# Replacements in a minibinder against a DUF2226 domain-containing protein

The target was a DUF2226 domain-containing protein from Methanobacteriales.

Target sequence: MKKYGLKDIQEEEVDKVLDTYKGGTVSSGDLEKIELTLMNRIKQSVMAVPKIKGTEVMVFLENTRELGGKIKIISEYEGKGLFSRIMGESKVIENLKFQVLDIVEMEIRKSFREYPQIVENFDINIEIVH

Starting binder: MSDDELRRDLREAERYFEALVEYYQVRIEELKREIKILKEIKRRNPSRDVDPDLEYFEKKKDEFEERYDKVKKDLRRVRRKLRRLEDDEDD

Modelled complex:
């Protein structure tokens, strides 16, 4: 699998594929474009979360019977000794995991409006690192 | 714990909760827009079954509104503690 630095993908062409997806397989030529589009959308939304300093998003699509696959997110936490006895660093990290999970699910559903149950075809793994 | 350390920690918590308030405001508006889009799809194409996804986003909006209210409550609590420390120093 490849990662691309990726503002130059043709996201608008991919939108039509995503907006019309209703199950089944997609063309092999569309797979890489969809991976890049999902990676970019998820990364942009995760970077808006307070205390996230950087994010790496990896999408590994499978296209055997239906589109699906694995999504791995590694987000860097911006909080050295950030919180006192009032908040607790481990609680902040757990909250960050929930926020990132919500974002991934919402972005997938918004991307596949004709088939939002596709979210169940993804194995989502989230890691917050210091 | 010294008052300086407590003040520093409370100010840091305040900044984080302020950022979360703004974050949740943006997300709730995004959720409202998605719900509006789905309702328009349902109105224009009644044969499309958008109800499961509409239910998902309505539930998610309610969850984010609950988180937003909790963050505002936490922010008020932190600000109240900061005010008490400042009042003690003004003596």

All structures were predicted, and every effect was computed by comparing modelled interfaces, not measured.

## E34→Q and R48→H

In the starting design, E34 on the binder's first helix lay against target K110 and formed a salt bridge with target R113. Binder loop residue R48 paired with target E114 and hydrogen-bonded to the R113 backbone. Predicted binding with E34→Q and R48→H worsened sharply.

Q34 still reached target K110, but H48 only grazed E114. Losing both salt bridges probably loosened this end of the interface, though the cost could not be divided between them. The starting design remained the current lead.

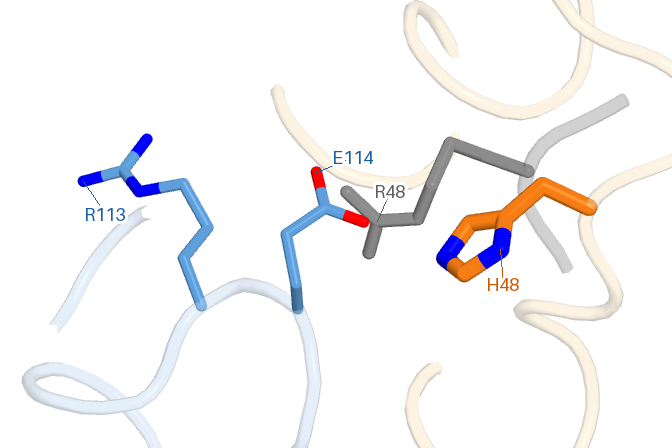
R48→H beside target R113 and E114, with the old side chain gray, the new one orange and target residues blue. Here and below, any dashes link polar atoms that lie close in one sampled model; the text follows the consensus of the predictions, so the two can differ.

## L20→H and E34→P

On the first helix, L20 rested on target P50, while E34 bridged to target R113. The predicted affinity of this candidate was severely compromised.

No reliable binding arrangement emerged. Proline lacks the amide hydrogen that a helix needs and may have distorted the scaffold as well as removing the charge, but the histidine could also have contributed.

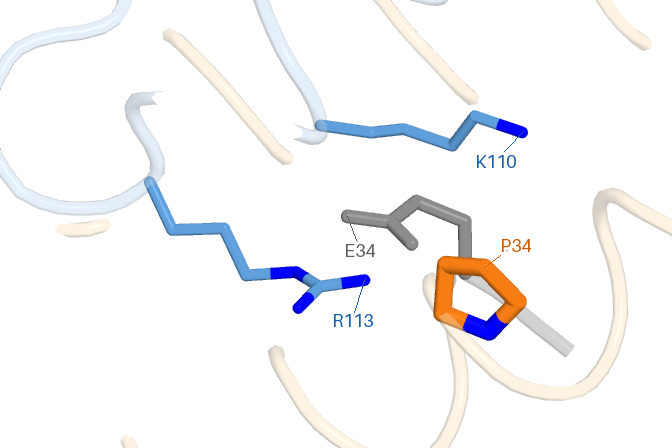
E34→P overlaid on the earlier design's pose, with target K110 and R113.

## F17→K and F64→M

Binder F17 contacted target M87, and F64, on the second helix, covered target D102 and M106. The takeaway for replacing both was that modelled binding deteriorated.

K17 scarcely reached target M87, and M64 kept D102 but lost M106. Aromatic rings sit well against methionine, and giving up two such pairings was a plausible cause.

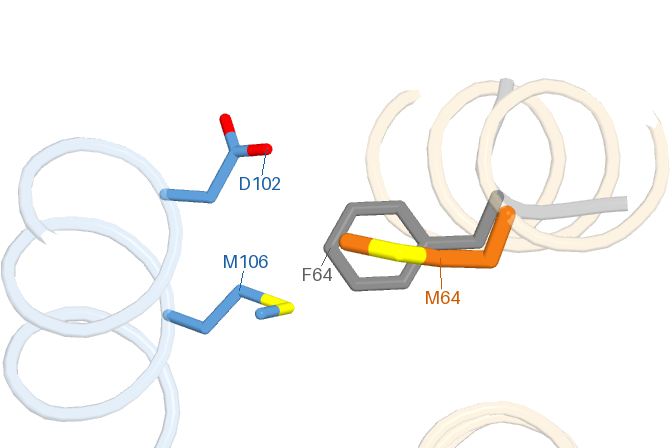
F64→M with target D102 and M106.

## A19→L and Y56→Q

Binder A19 sat against target P50, and Y56, on the second helix, lay across target M106 and R109. Binding with these replacements was predicted to be much weaker.

L19 still met the proline, but binder L20 lost it and Y23 left target A48. Q56 traded its packing for a hydrogen bond to target E120. Either crowding beside the proline or loss of the tyrosine ring could have been responsible.

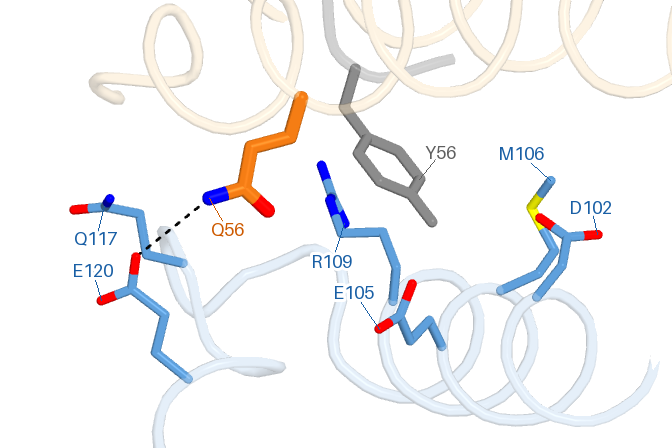
Y56→Q among target D102, E105, M106, R109, Q117 and E120.

## D9→N and L20→N

Early in the first helix, D9 formed a salt bridge with target R85; farther along, L20 touched target P50. Predicted affinity with asparagine at both was essentially unaltered, and neither was kept.

N9 settled against target L82 and I86 and hydrogen-bonded to the F83 backbone. N20 retained target P50 and added a hydrogen bond to Q99. These contacts may have made up for the missing charge and hydrophobic surface.

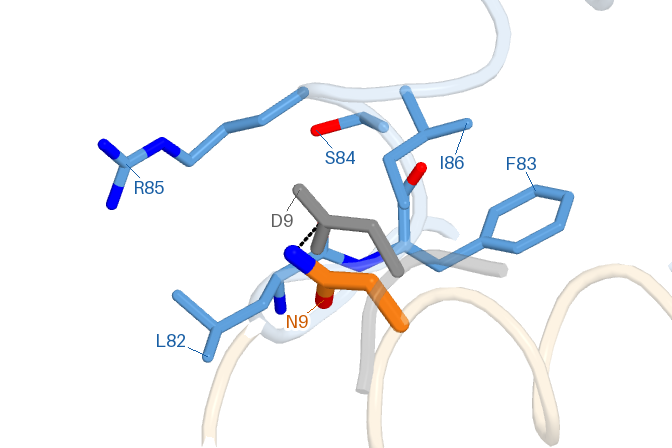
D9→N beside the target loop from L82 to I86.

## Y16→M and A19→W

Binder Y16 spanned two target loops, touching P50 and K51 in one and F83 in the other, while A19 shared P50. The upshot was a large deterioration in predicted binding.

The binder could not be placed with confidence. Methionine may have been a poor substitute for the spanning ring, or tryptophan too bulky for the alanine's space.

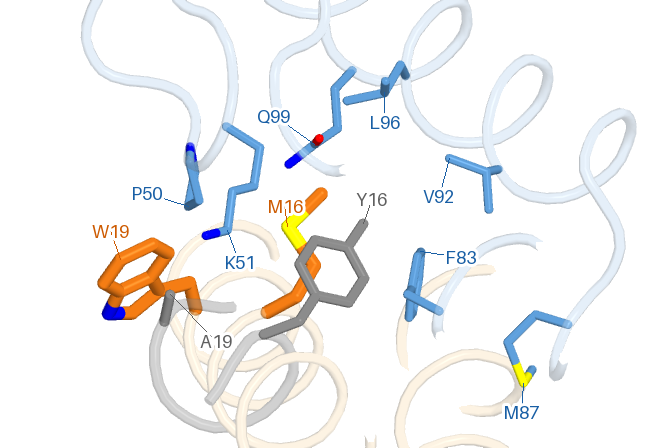
Y16→M and A19→W with nearby target residues, including P50, K51, F83 and M87.

## Y16→D and Y56→P

This candidate replaced a tyrosine on each helix: Y16, against target P50, K51 and F83, and Y56, against target M106 and R109. Computed binding worsened greatly.

There was no trustworthy pose to inspect. A short, charged aspartate seemed ill suited to a largely nonpolar patch, and proline probably disturbed the second helix; either might have sufficed.

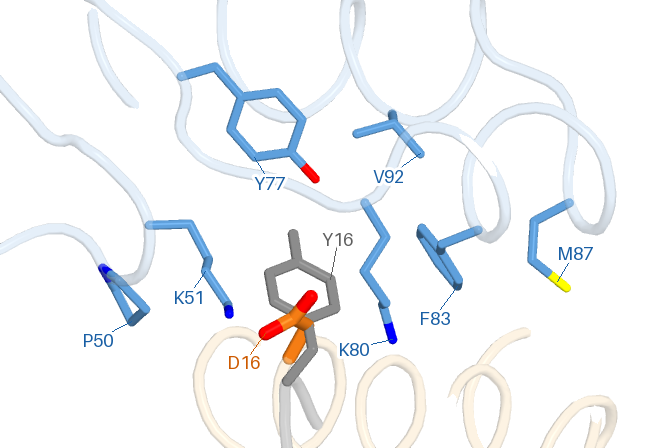
Y16→D with surrounding target residues, including P50, K51 and F83.

## L31→A and I37→Q

In the later part of the first helix, L31 touched target M106 and I37 leaned on target R113. Expected affinity was about the same, so the current lead stayed.

A31 made no consistent contact, but binder E30 now met target M106, and Q37 hydrogen-bonded to target R113. The leucine's contact appeared dispensable, at least with this compensation.

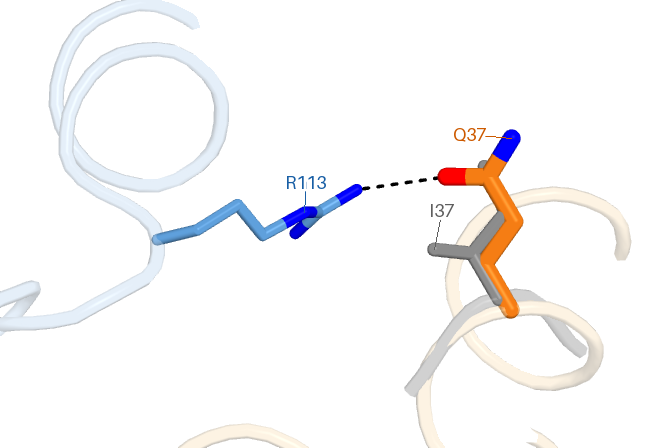
I37→Q beside target R113.

## E12→M and D53→W

Binder E12 lay against target L82. On the second helix, D53 paired with target R109 and touched P116. The result of replacing them was a steep fall in modelled binding.

M12 kept target L82. W53 retained target P116 and hydrogen-bonded to the R113 backbone, but the salt bridge was gone. Binder R48 lost its own bond to that backbone, and Y56 and F57 both left target M106. This clustering of losses suggested the tryptophan as the main cause, without isolating it.

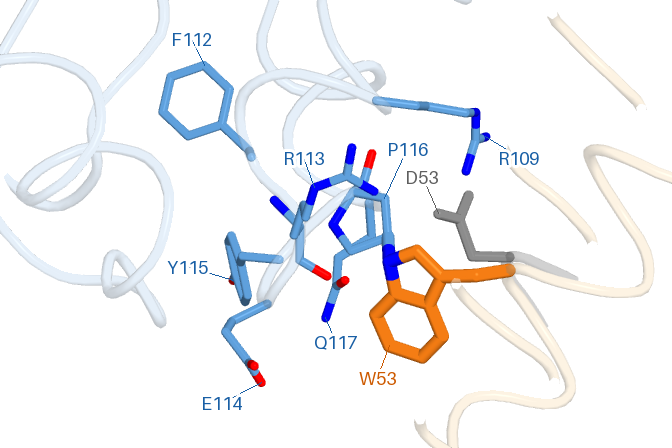
D53→W with target R109 and the stretch from F112 to Q117.

## F17→L and Y56→I

Two binder rings became branched aliphatic groups: F17, which touched target M87, and Y56, which covered target M106 and R109. Binding with this pair was predicted to worsen.

L17 still met target M87, but I56 found no stable partner. The binder shifted, breaking the salt bridge from D9 to target R85. Hydrophobicity alone was apparently insufficient at one or both positions.

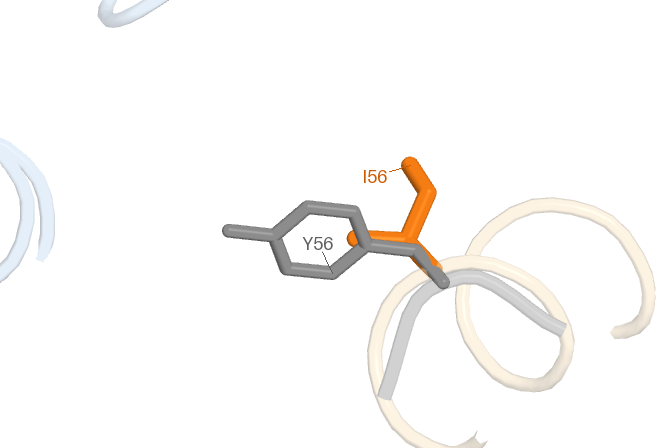
Y56→I, with the old binder superimposed on the new pose.

## L10→F and R77→F

Binder L10 contacted target I86, whereas R77, on the second helix, had no persistent contact. Predicted affinity was little changed, and the pair was not carried forward.

F10 met the same isoleucine and F77 remained unengaged. Position 10 seemed to have room for a ring but little use for one.

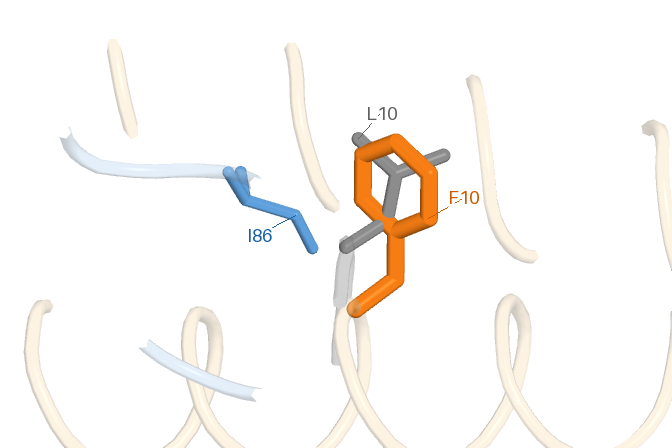
L10→F against target I86.

## A19→V and Y23→Q

Binder A19 touched target P50, and one helical turn along, Y23 lay over target A48, V49 and P50. The takeaway here was that computed binding deteriorated badly.

The complex had no well-defined arrangement. Glutamine removed a broad packing surface, while β-branched valine added bulk and is less comfortable in a helix than alanine. Both could have weakened the same patch.

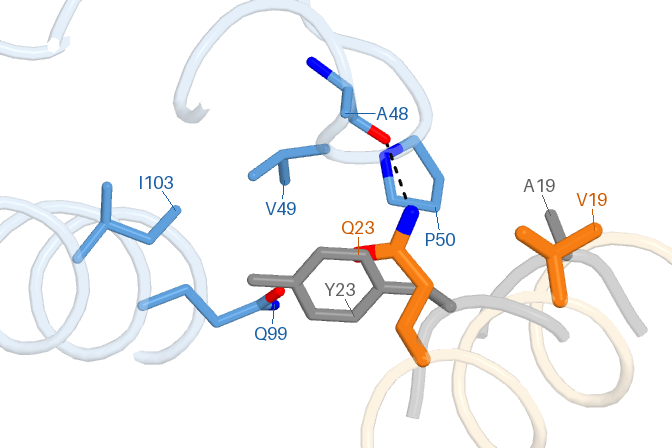
Y23→Q and A19→V with target A48, V49, P50, Q99 and I103.

## R27→K and E34→M

Binder R27 hydrogen-bonded to the backbone of target S45 and touched I103, while E34 engaged target K110 and R113. Predicted binding with these replacements dropped heavily.

No dependable pose was obtained. Every candidate that removed E34 had now fared very poorly, hinting that its salt bridge mattered, although each carried a second replacement.

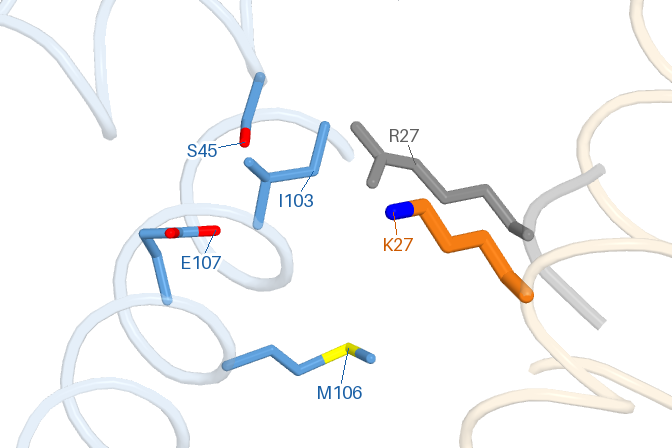
R27→K near target S45, I103, M106 and E107.

## M1→I and R48→Y

The binder's terminal M1 touched target R85, and R48 held target E114 and the R113 backbone. Modelled affinity was roughly unaltered, and the current lead was retained.

I1 lost steady contact, and Y48 simply rested against target E114. The arginine's polar bonds thus seemed replaceable, which made E34→Q the likelier culprit in the first candidate.

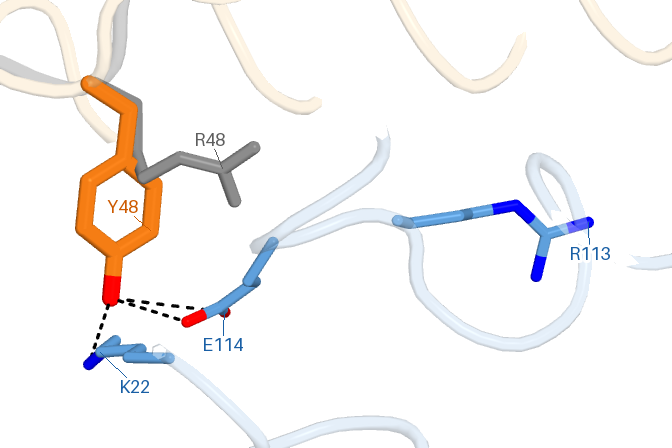
R48→Y with target K22, R113 and E114.

## D9→E and D53→E

Binder D9 and D53, salt-bridged to target R85 and R109 respectively, were each lengthened by one methylene. On balance, predicted binding held steady, and this candidate was not adopted.

E53 preserved both the bridge to target R109 and the contact with P116, so either acid apparently served there. E9 only brushed target L82 and R85, again suggesting that its salt bridge was optional.

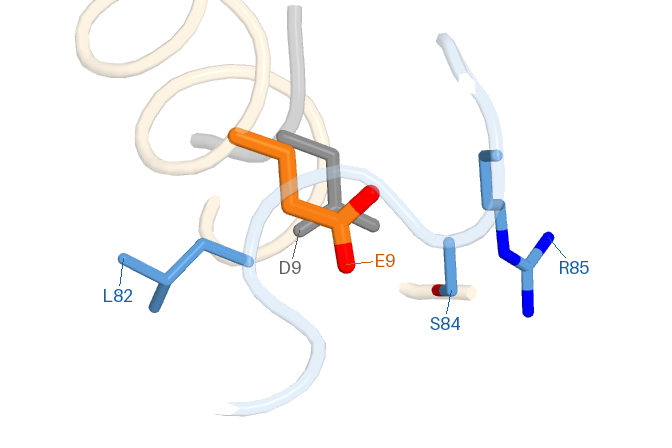
D9→E beside target L82, S84 and R85.

## L31→N and I41→E

On the first helix, L31 contacted target M106, and I41 lay just within reach of target R113. Binding with these replacements was computed to worsen.

N31 hardly touched the methionine, E41 sat close to target E114, and binder I37 lost target R113. Since alanine had been tolerated at position 31, repulsion between the glutamates was the more appealing explanation, though asparagine may have had its own cost.

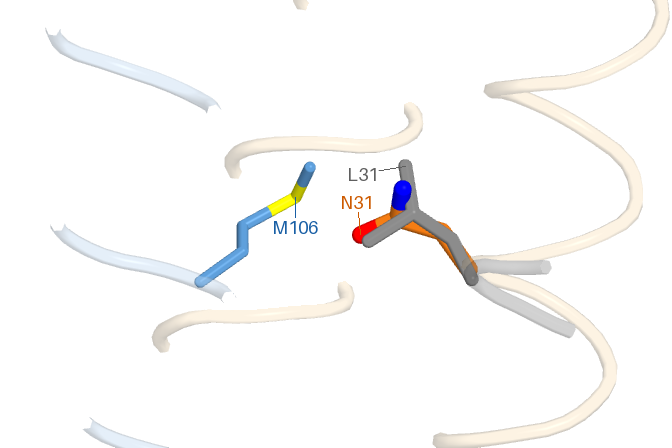
L31→N beside target M106.

## D9→E and Y23→W

Binder D9 paired with target R85, and Y23 covered target A48, V49 and P50. Predicted affinity improved, and this candidate became the current lead.

W23 kept all of the tyrosine's partners and extended to target Q99 and I103, while binder R27 lost target S45 and I103. E9 lay along target L82, F83 and R85, hydrogen-bonding to the R85 backbone. D9→E had brought no gain alongside D53→E, so the indole's wider reach was an attractive explanation. However, E9 sat differently here, and neither replacement was tested alone.

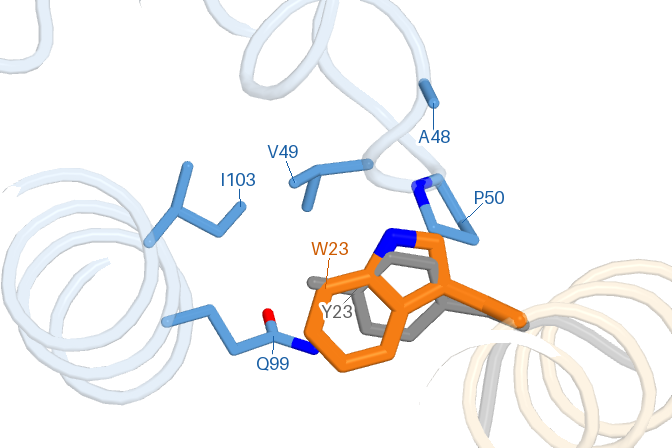
Y23→W with target A48, V49, P50, Q99 and I103.

## A13→V and E29→N

In the current lead, now carrying E9 and W23, A13 touched target I86 and E29 had no regular target partner. The upshot was that expected binding held about level, and neither replacement was kept.

V13 reached target F83, I86 and M87, N29 stayed unengaged, and binder M1 lost target R85. The contacts did not clearly explain why the extra packing brought no gain.

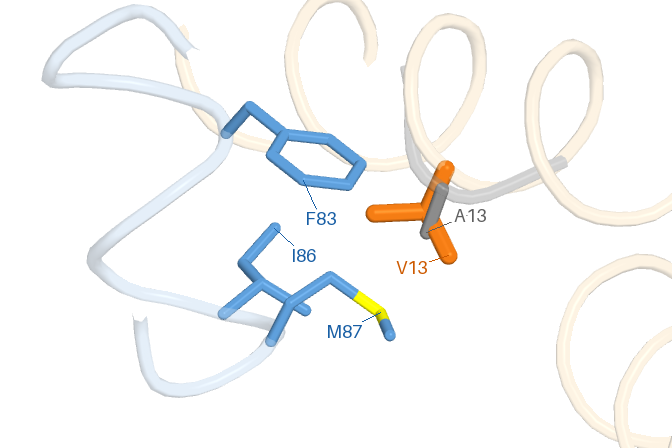
A13→V with target F83, I86 and M87.

## E12→A and E30→I

On the first helix, E12 rested against target L82 and E30 only skimmed target K110. Predicted binding with these replacements improved, and both joined E9 and W23 in the current lead.

A12 now touched target G81, while I30 remained marginal. Binder E9 gained a hydrogen bond to the backbone of target S84, F17 reached target I86, and K60 picked up target M106 as Y56 lost it. A smaller residue at position 12 may have let the helix seat more closely against the loop, but a contribution from I30 could not be excluded.

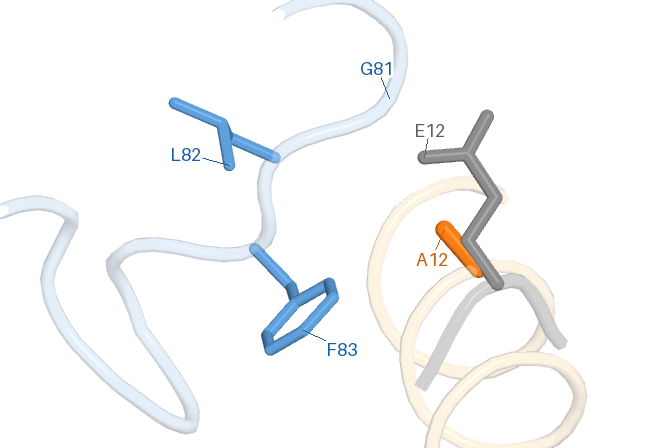
E12→A beside target G81, L82 and F83.

## The design with D9→E, E12→A, Y23→W and E30→I

This last candidate was the best overall, with a confidently modelled interface and better predicted binding than the start.

Final sequence: MSDDELRRELRAAERYFEALVEWYQVRIEILKREIKILKEIKRRNPSRDVDPDLEYFEKKKDEFEERYDKVKKDLRRVRRKLRRLEDDEDD

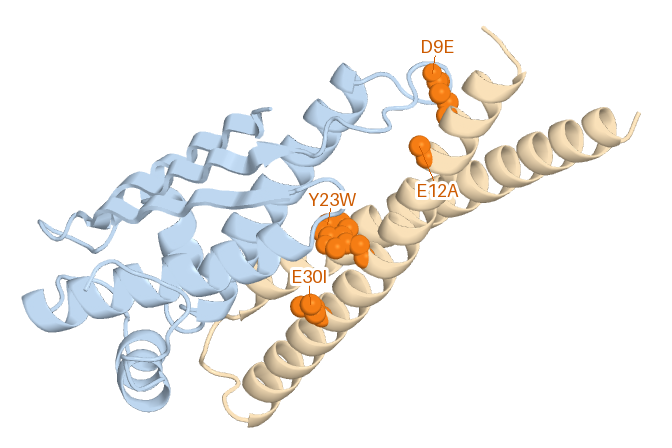
The final complex, with the target pale blue, the binder pale orange and the side chains of E9, A12, W23 and I30 as orange spheres.

The predictions favored a first helix that laid broad rings against the target's loops: Y16 between target P50 and F83, F17 on target I86 and M87, and W23 reaching from target A48 and P50 to Q99 and I103. The best design combined these with alanine at positions 12 and 19 and with E9 bonding to the loop backbone. Most of these preferences were inferred from paired replacements.

Along the target helix, the models favored aromatic Y56, F57 and F64 around target M106 and R109, bordered by complementary charges: E34 for target R113, either acid at position 53 for target R109, and K60 and R67 for target D102. Binder F57, K60 and R67 were never varied, so their case rested on contacts alone. Binder positions 1, 10, 13, 20, 31, 37 and 48 each tolerated at least one alternative.

The predictions disfavored candidates that put proline in a helix, removed interface rings, enlarged A19, gave up the acid at position 34 or 53, or placed a new acid beside target E114.